# Substitutions in a minibinder against a Mur ligase C-terminal domain

A loop glycine, whose backbone formed hydrogen bonds with both a strand and a helix of the starting binder, was the most distinctive residue of this site. The target was a bacterial Mur ligase C-terminal domain-containing protein, and its partner was a 76-residue minibinder. Nothing was measured experimentally; all structures and binding effects were computational predictions.

Target sequence: MVDYAHTADAVAASLRTLKPLTQGSLWVVFGAGGDRDAGKRSGMAAEAAKWADRVVLTSDNPRSEDPKKIMQEMAVGLPRGTAVQMVENRAEAIRMAVGSASAGDVVLVAGKGHEEFQEVAGEKIPFSDRREVERALAERGRK

Starting binder: QGRLRIYAILFKKLEKVFKKIKKMRKILRKIFKKKFGKLSKEELEKLMEEVEEYFMKKLLKEEEKEVEVSEEEEEN

Backbone model:
């Protein structure tokens, strides 16, 4: 089981390390798992918002839960005025962030890494963060 | 110049690195207290910032995808 208190601190630590290396905006794209400790969702977002300039909340493994509800529970932790976007479709979230980022920006897509599925309603649906990042970069480089 | 860097990182991998950092903090706190009787909170925190930076940079370098993006290279 993922310990979201440790996850929140780890995401924040990665963003803190990236922040001084970022000339433009530091983006984070992430979500929280469904059927997991919901009480820690707002803390994950709060910790990320300490360092990220742009927060994109999206789906991760919603499992038996509504991904919009999970994302709304995460958003509770965001300070007022946080530049946040709520994009349920994870592929769209990644493409929007990578496509919108400016020269000098850094984008962290947290949660899945090399995993190749999302868990939705008891099923593993094919999905890859890395493939979506590669696709978004290819689209960005096209005339 | 305009470089765009992307990191796609698994939560479990981030957690493993953070656990190493927290373990190092515990070890350093014990060593400093035993050796000096008292550890400056400021000095420990500065040291831990360096430890965190080291481990996190190492992870980030393994997971980095970097591309050049320049207004001069765009045709619009």
């Amino acid at each position: 089981m993922v310990d979201y208190a440790h996850t929140a601190d780890a995401v924040a630590a990665s963003l803190r390390t990236l922040k001084p290396l970022t000339q433009g905006s530091l983006w984070v794209v992430f979500g929280a798992g469904g059927d997991r400790d919901a009480g820690k969702r707002s803390g994950m977002a709060a910790e990320a918002a300490k360092w990220a300039d742009r927060v994109v909340l999206t789906s991760d493994n919603p499992r038996s839960e509504d991904p919009k509800k999970i994302m709304q529970e995460m958003a509770v932790g965001l300070p007022r005025g946080t530049a946040v976007q709520m994009v349920e479709n994870r592929a769209e979230a990644i493409r929007m962030a990578v496509g919108s980022a400016s020269a000098g920006d850094v984008v962290l897509v947290a949660g899945k890494g090399h995993e190749e599925f999302q868990e939705v309603a008891g099923e593993k649906i094919p999905f890859s963060d890395r493939r979506e990042v590669e696709r978004a970069l290819a689209e960005r480089g096209r005339k | 110049q305009g470089r765009l860097r992307i990191y796609a990182i698994l939560f479990k991998k981030l957690e493993k690195v953070f656990k190493k950092i927290k373990k190092m903090r515990k070890i350093l706190r014990k060593i400093f207290k035993k050796k000096f009787g008292k550890l400056s909170k400021e000095e420990l925190e500065k040291l831990m910032e360096e430890v965190e930076e080291y481990f996190m940079k190492k992870l980030l370098k393994e997971e980095e995808k970097e591309v050049e993006v320049s207004e001069e290279e765009e045709e619009n």

The binder's strand paired with the target's backbone from D105 to that glycine, G111, while its two helices lay against the target helix spanning H6 to L21. Each design carried substitutions in the best binder so far, termed the reference, and was compared with it.

## The second helix and the strand

Design 1 combined L10E and E52W. Binder L10 had touched target K112 and E115, while E52, in the second helix, had touched A13 and formed a salt bridge with R16. Checked in silico, the pair looked neutral and was not kept. W52 met target A10 and A13 and hydrogen-bonded to T17 and the A13 backbone. These gains may have been offset by the lost salt bridge and by repulsion between E10 and target E115.

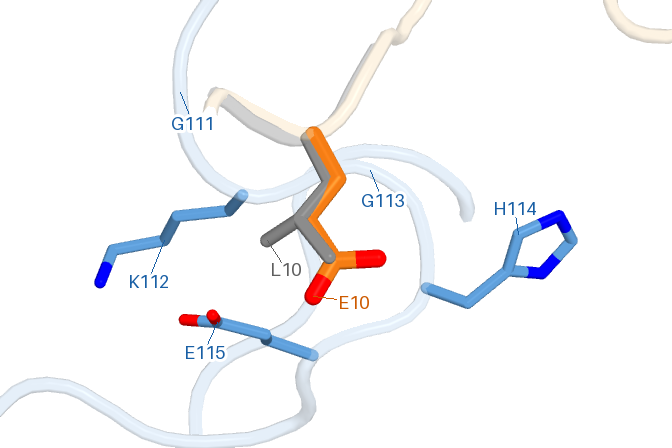
L10E, with the old side chain in gray, the new one in orange and target residues G111 to E115 in blue. Throughout, dashed lines are the polar contacts of just the one model drawn; a bond that most other predictions lack is treated as absent in the text.

Design 2 introduced K57M in the second helix, where lysine had rested against target L21. With methionine in place, the binder was predicted to outbind the reference by a wide margin. M57 kept L21 and added T17, probably because an uncharged, flexible side chain suited this largely nonpolar helix face. This design became the reference.

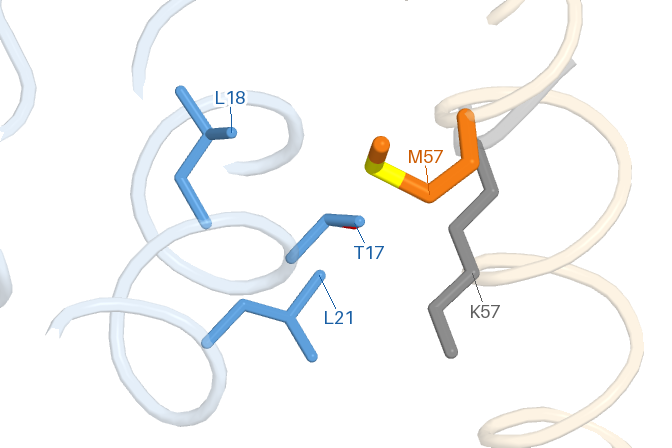
K57M beside target T17, L18 and L21.

Design 3 paired A8Y and L10S in the strand. A8 had only grazed target V109, G113, D129 and R130, and L10 had contacted K112 and E115. Weaker binding was computed for the pair. Y8 reached target D129, R130 and V133, but S10 made little contact and binder I6 lost target V107. Either substitution could have been responsible.

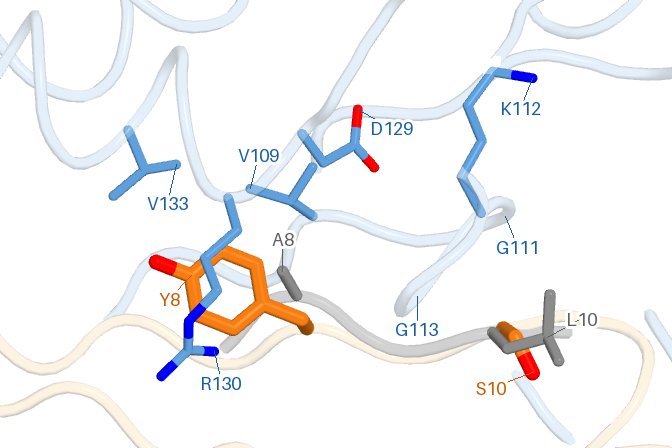
A8Y and L10S with target K112, D129, R130 and V133.

Design 4 carried A8Y alone, replacing the same lightly engaged alanine. The predicted outcome was a loss of affinity. Tyrosine again lay against target D129, R130 and V133, while binder I6 lost V107 and binder K65 lost a salt bridge to E134. The ring may have made its contacts at its neighbours' expense.

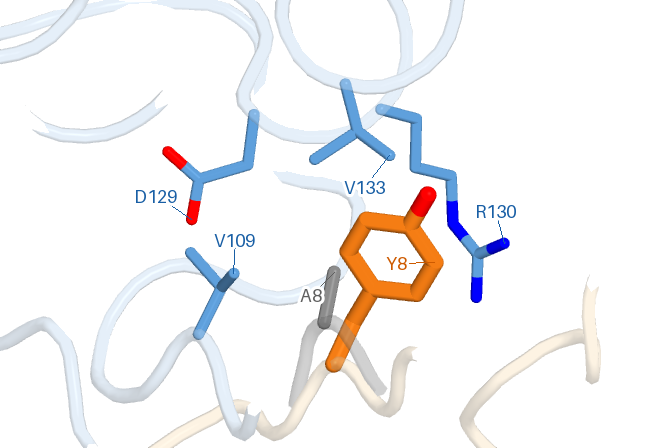
A8Y among target V109, D129, R130 and V133.

## The first helix and the strand's surroundings

Design 5 introduced F18K in the first helix, where phenylalanine had covered target D9, A10 and A13. By the model's reckoning, the variant was a far weaker binder than the reference. It could not be placed reliably on the target, so its contacts were unknown. The two alanines plausibly needed a broad nonpolar cover that lysine could not supply, despite the nearby aspartate.

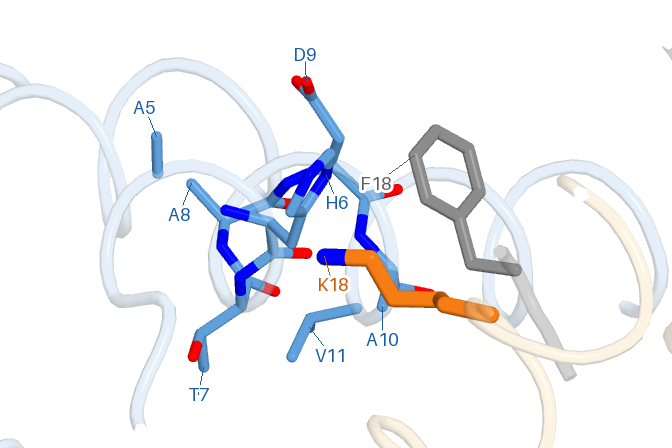
F18K, laid onto the earlier design's pose, near target H6, D9 and A10.

Design 6 combined L10S and F11L. L10 had touched target K112 and E115, and F11 had nestled among T7, V11, F30, M44, A110 and G111. On computational checking, this looked like a downgrade. L11 kept the backbone hydrogen bond to target G111 but no longer reached V11, F30 or M44, suggesting an underfilled hydrophobic pocket. S10 also made little contact and may have contributed.

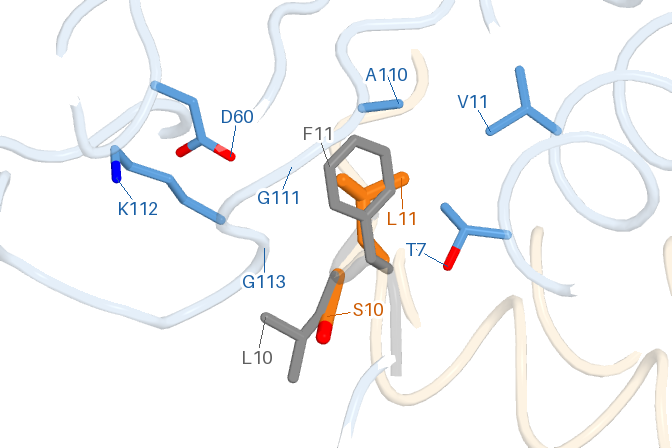
F11L and L10S with target T7, V11, A110, G111 and K112.

Design 7 joined A8Y, at the sparsely contacting strand position, to V69L in the binder's tail, where valine had touched target A103. With both in place, the modelled binder appeared to underperform the reference. L69 added target R140 as binder L4 lost it. Y8 made its earlier contacts and binder I6 again lost V107, so tyrosine was the likelier cause.

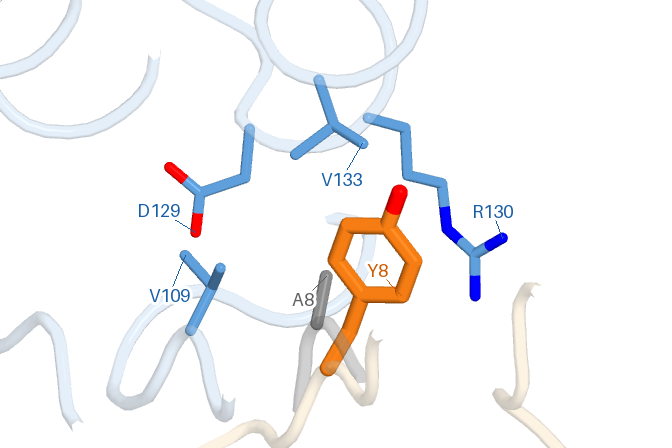
A8Y facing target V109, D129, R130 and V133.

Design 8 combined A8Y with K19R, at a first-helix lysine that had leaned on target H6. The calculation gave weaker binding. R19 found no lasting partner, binder F18 lost target A13, and the changes around Y8 recurred. The tyrosine alone could have accounted for the decline.

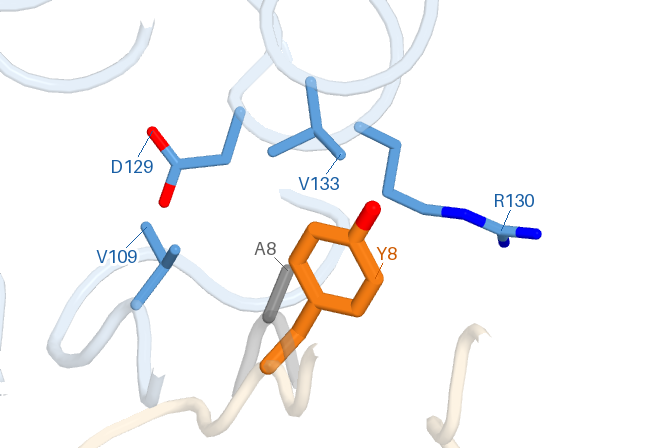
A8Y near target D129, R130 and V133.

Design 9 paired L10S with F18Y. L10 had contacted target K112 and E115, and F18 had covered D9, A10 and A13. A gain of affinity was predicted, and both substitutions entered the reference. S10 touched only K112, while Y18 preserved the phenylalanine's contacts. Tyrosine may have offered the same aromatic cover with a more water-compatible edge, but the contacts did not explain the gain, and neither substitution was tested alone.

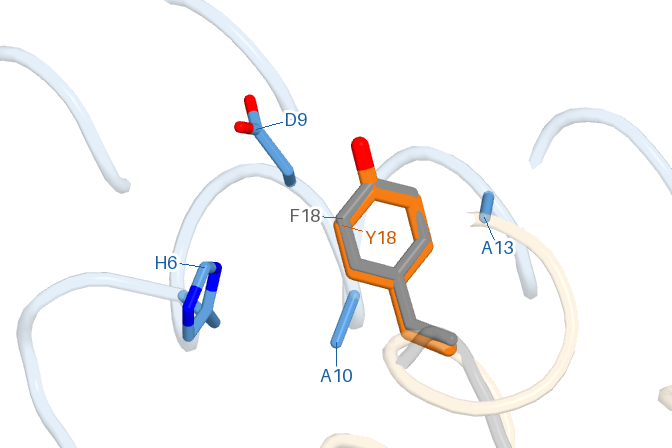
F18Y with target H6, D9, A10 and A13.

## The paired strands and the binder's tail

Design 10 combined I9K and M56G. I9 had touched target L108 and made backbone hydrogen bonds to V109 and G111, while M56 had spanned A13, S14 and T17. The model rated the variant a much weaker binder than the reference. K9 retained the isoleucine's contacts, whereas G56 scarcely reached T17. Lost packing, a helix destabilized by glycine and a charge beside target L108 were all plausible causes.

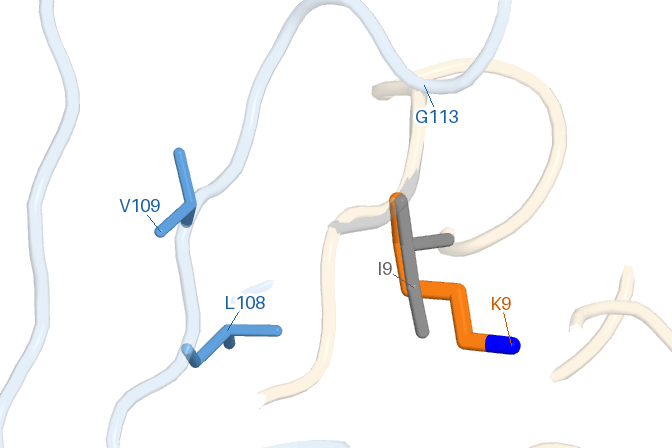
I9K beside target L108, V109 and G113.

Design 11 carried K26R and V69L. K26, in the first helix, had made no persistent contact, and V69 had touched target A103. In silico, the pair appeared to make little difference, and it was not retained. R26 stayed unengaged and L69 again added target R140, a peripheral contact that seemed to be worth little.

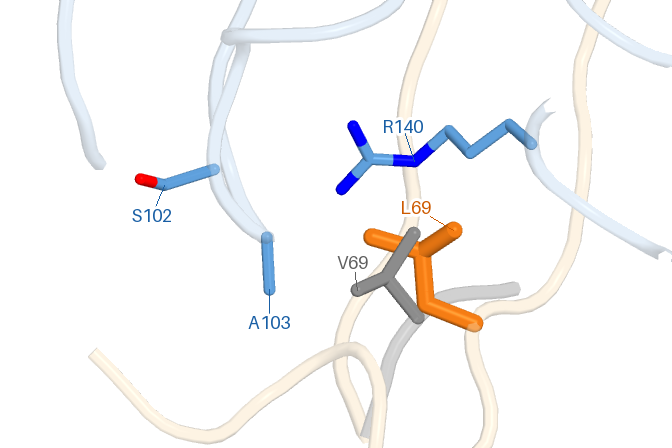
V69L with target S102, A103 and R140.

Design 12 combined I9V and K65I. I9 had rested on target L108, and K65, in the tail, had formed a salt bridge with E134 while lying near the like-charged R130. With these substitutions, the binder was expected to outbind the reference, and it became the new one. V9 gave up L108 but kept its backbone bonds, and I65 lay against target R130 and V133. New hydrogen bonds ran from the binder's backbone at G2 to target Q23 and G104, and at A8 to R130. Exchanging charge repulsion for nonpolar packing may have helped, although the two effects were not separated.

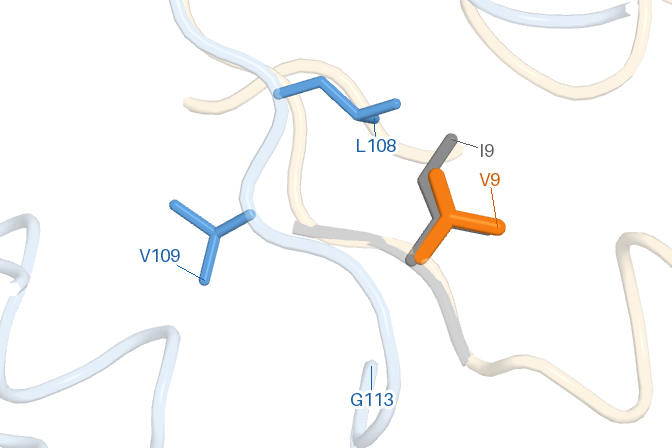
I9V next to target L108, V109 and G113.

## The strand's flanks and the adjoining helices

Design 13 paired A8Y with E49M. The A8 backbone had hydrogen-bonded to target R130, while E49, in the second helix, had lacked a regular partner. Binding was computed to be weaker. Y8 touched target G113 and R130 without that hydrogen bond, and M49 stayed unengaged. Binder G2 and E63 also lost backbone hydrogen bonds, again suggesting that the ring disturbed its surroundings.

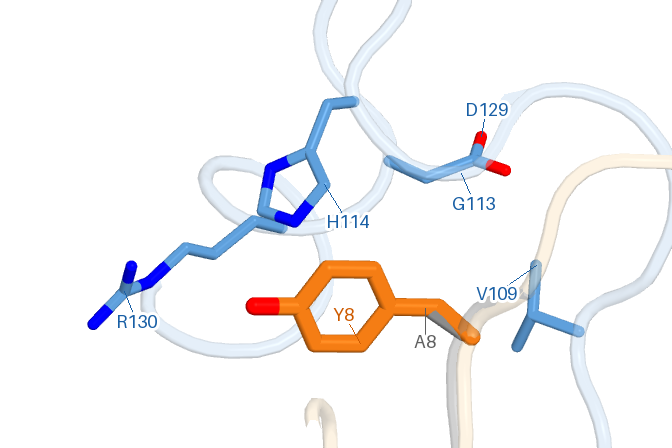
A8Y with target G113, H114, D129 and R130.

Design 14 combined F11L with L47A. F11 had filled the pocket lined by target V11, F30 and M44, whereas L47, in the second helix, had made no stable target contact. The prediction was a large loss of affinity. L11 again fell short of those pocket residues, and binder G2 and A8 lost their hydrogen bonds. Poor pocket filling probably contributed, though L47A might also have weakened the binder's own fold.

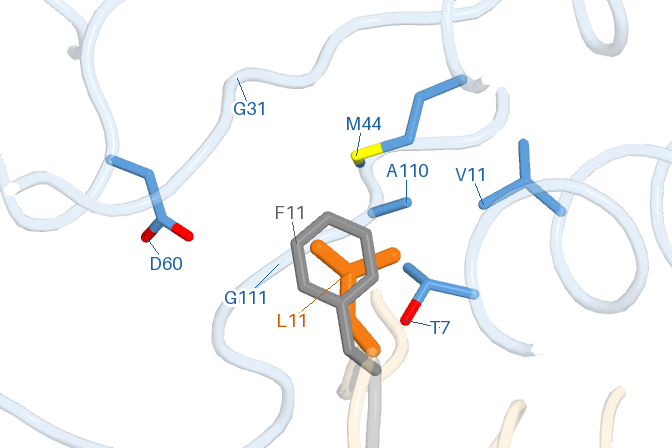
F11L among target T7, V11, M44, A110 and G111.

Design 15 introduced Y7M. This strand tyrosine had contacted target L18 and V106 and paired through its backbone with V107 and V109. According to the model, the variant bound more weakly than the reference. M7 kept the same partners, although binder A8 lost its bond to R130 and binder L14 lost V11. The local contacts did not explain the result; a rigid ring may have filled the space better.

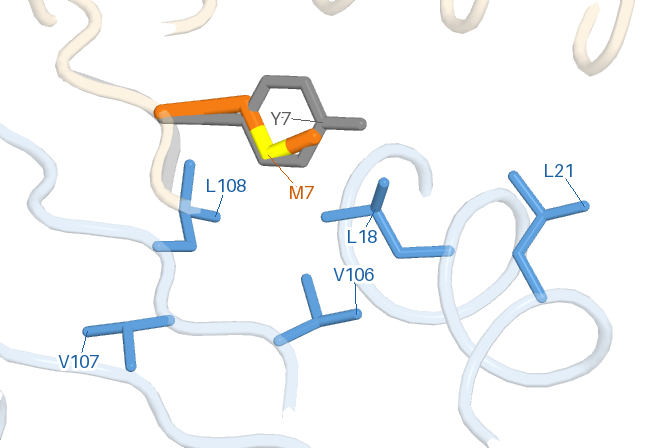
Y7M with target L18, L21 and V106 to L108.

Design 16 introduced E63H in the second helix, where glutamate had hydrogen-bonded to target H114 and held R130 through a salt bridge and a backbone hydrogen bond. Checked computationally, it looked like an even trade and was not kept. H63 only brushed both residues, suggesting that these polar links contributed little net binding, perhaps because water competed for them.

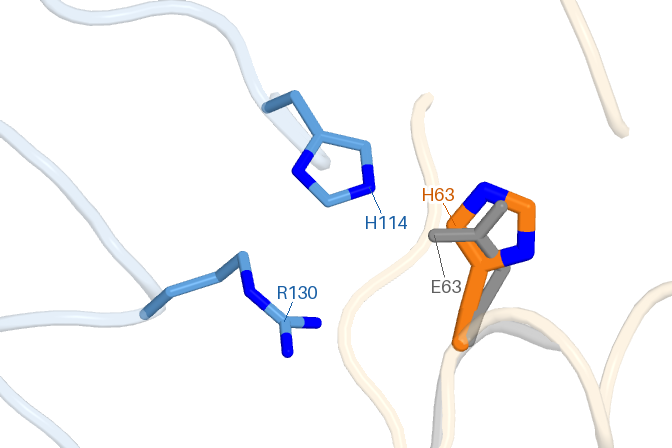
E63H beside target H114 and R130.

Design 17 carried E49M alone, at a glutamate with no sustained target contact. With it in place, the modelled binder appeared to match the reference, which stayed unchanged. M49 made no lasting contact either, which pointed to A8Y as the source of the loss in design 13.

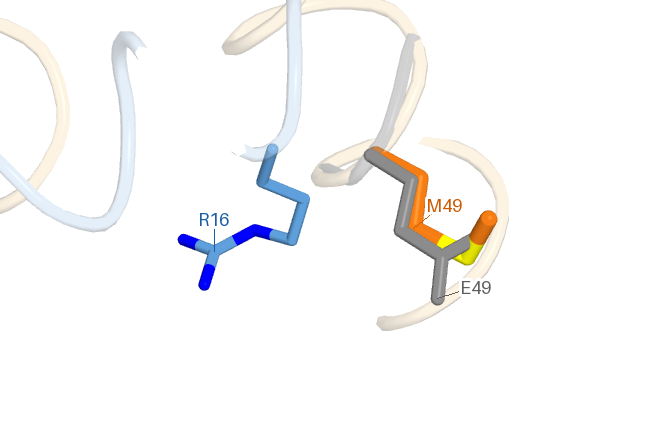
E49M shown with target R16.

Design 18 combined A8Y and E63N. Both original residues had bonded to target R130, and E63 also to H114. Computed binding was essentially unaltered, and the pair was not adopted. Y8 contacted target G113, H114 and R130, while N63 kept only the hydrogen bond to H114. The shorter asparagine may have helped accommodate the ring, implying that the cost of tyrosine depended on its neighbours.

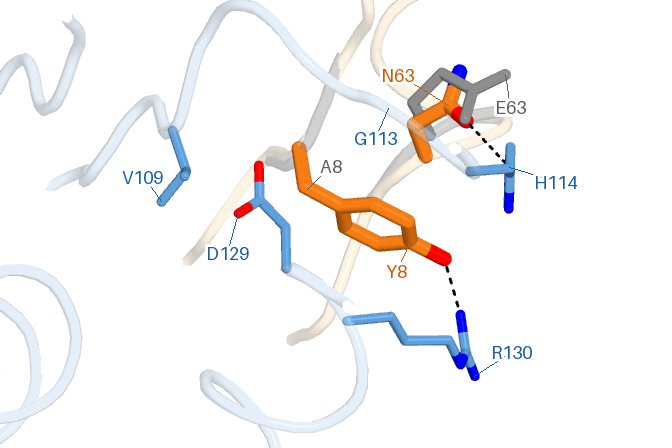
A8Y and E63N with target G113, H114, D129 and R130.

## The whole interface

Design 12 was the best overall. It carried I9V, L10S, F18Y, K57M and K65I, had a confidently modelled interface, and was predicted to bind far better than the starting design.

Final binder: QGRLRIYAVSFKKLEKVYKKIKKMRKILRKIFKKKFGKLSKEELEKLMEEVEEYFMMKLLKEEEIEVEVSEEEEEN

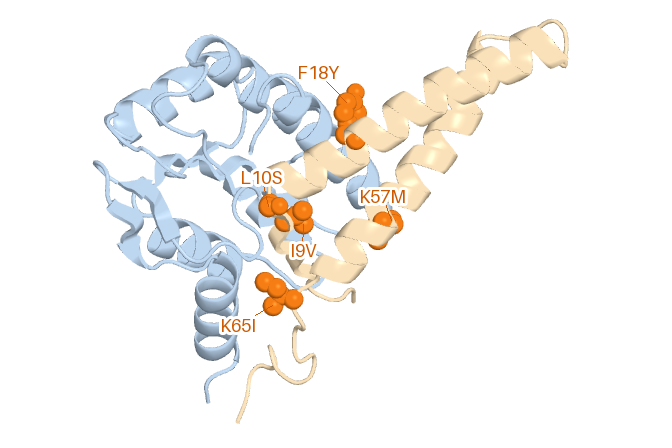
The final complex, with the target in pale blue, the binder in pale orange and the side chains that differ from the start as orange spheres.

The predictions favored a binder whose backbone paired with target G104 to G111, with hydrophobic side chains on either side: I6 toward target V98, V133 and L137, and an aromatic residue at position 7 toward L18 and V106. In the first helix they favored phenylalanine at 11, reaching target V11, F30 and M44, and an aromatic ring at 18 over A10 and A13. In the second, methionines at 56 and 57 covered the target helix from A13 to L21, with K57M the only gain traced to a single substitution. Valine at 9 with isoleucine at 65, and serine at 10 with tyrosine at 18, were favored as pairs.

The predictions disfavored lysine at binder position 18, methionine at 7, and tyrosine in place of the small alanine at 8 while E63 was present. They also went against both designs with leucine at 11, and against lysine at 9 combined with glycine at 56. The substitutions tried at 26, 49 and 69, and histidine at 63, appeared to matter little. Overall, predicted affinity seemed to depend more on well-fitted nonpolar packing around the paired strands than on surface salt bridges.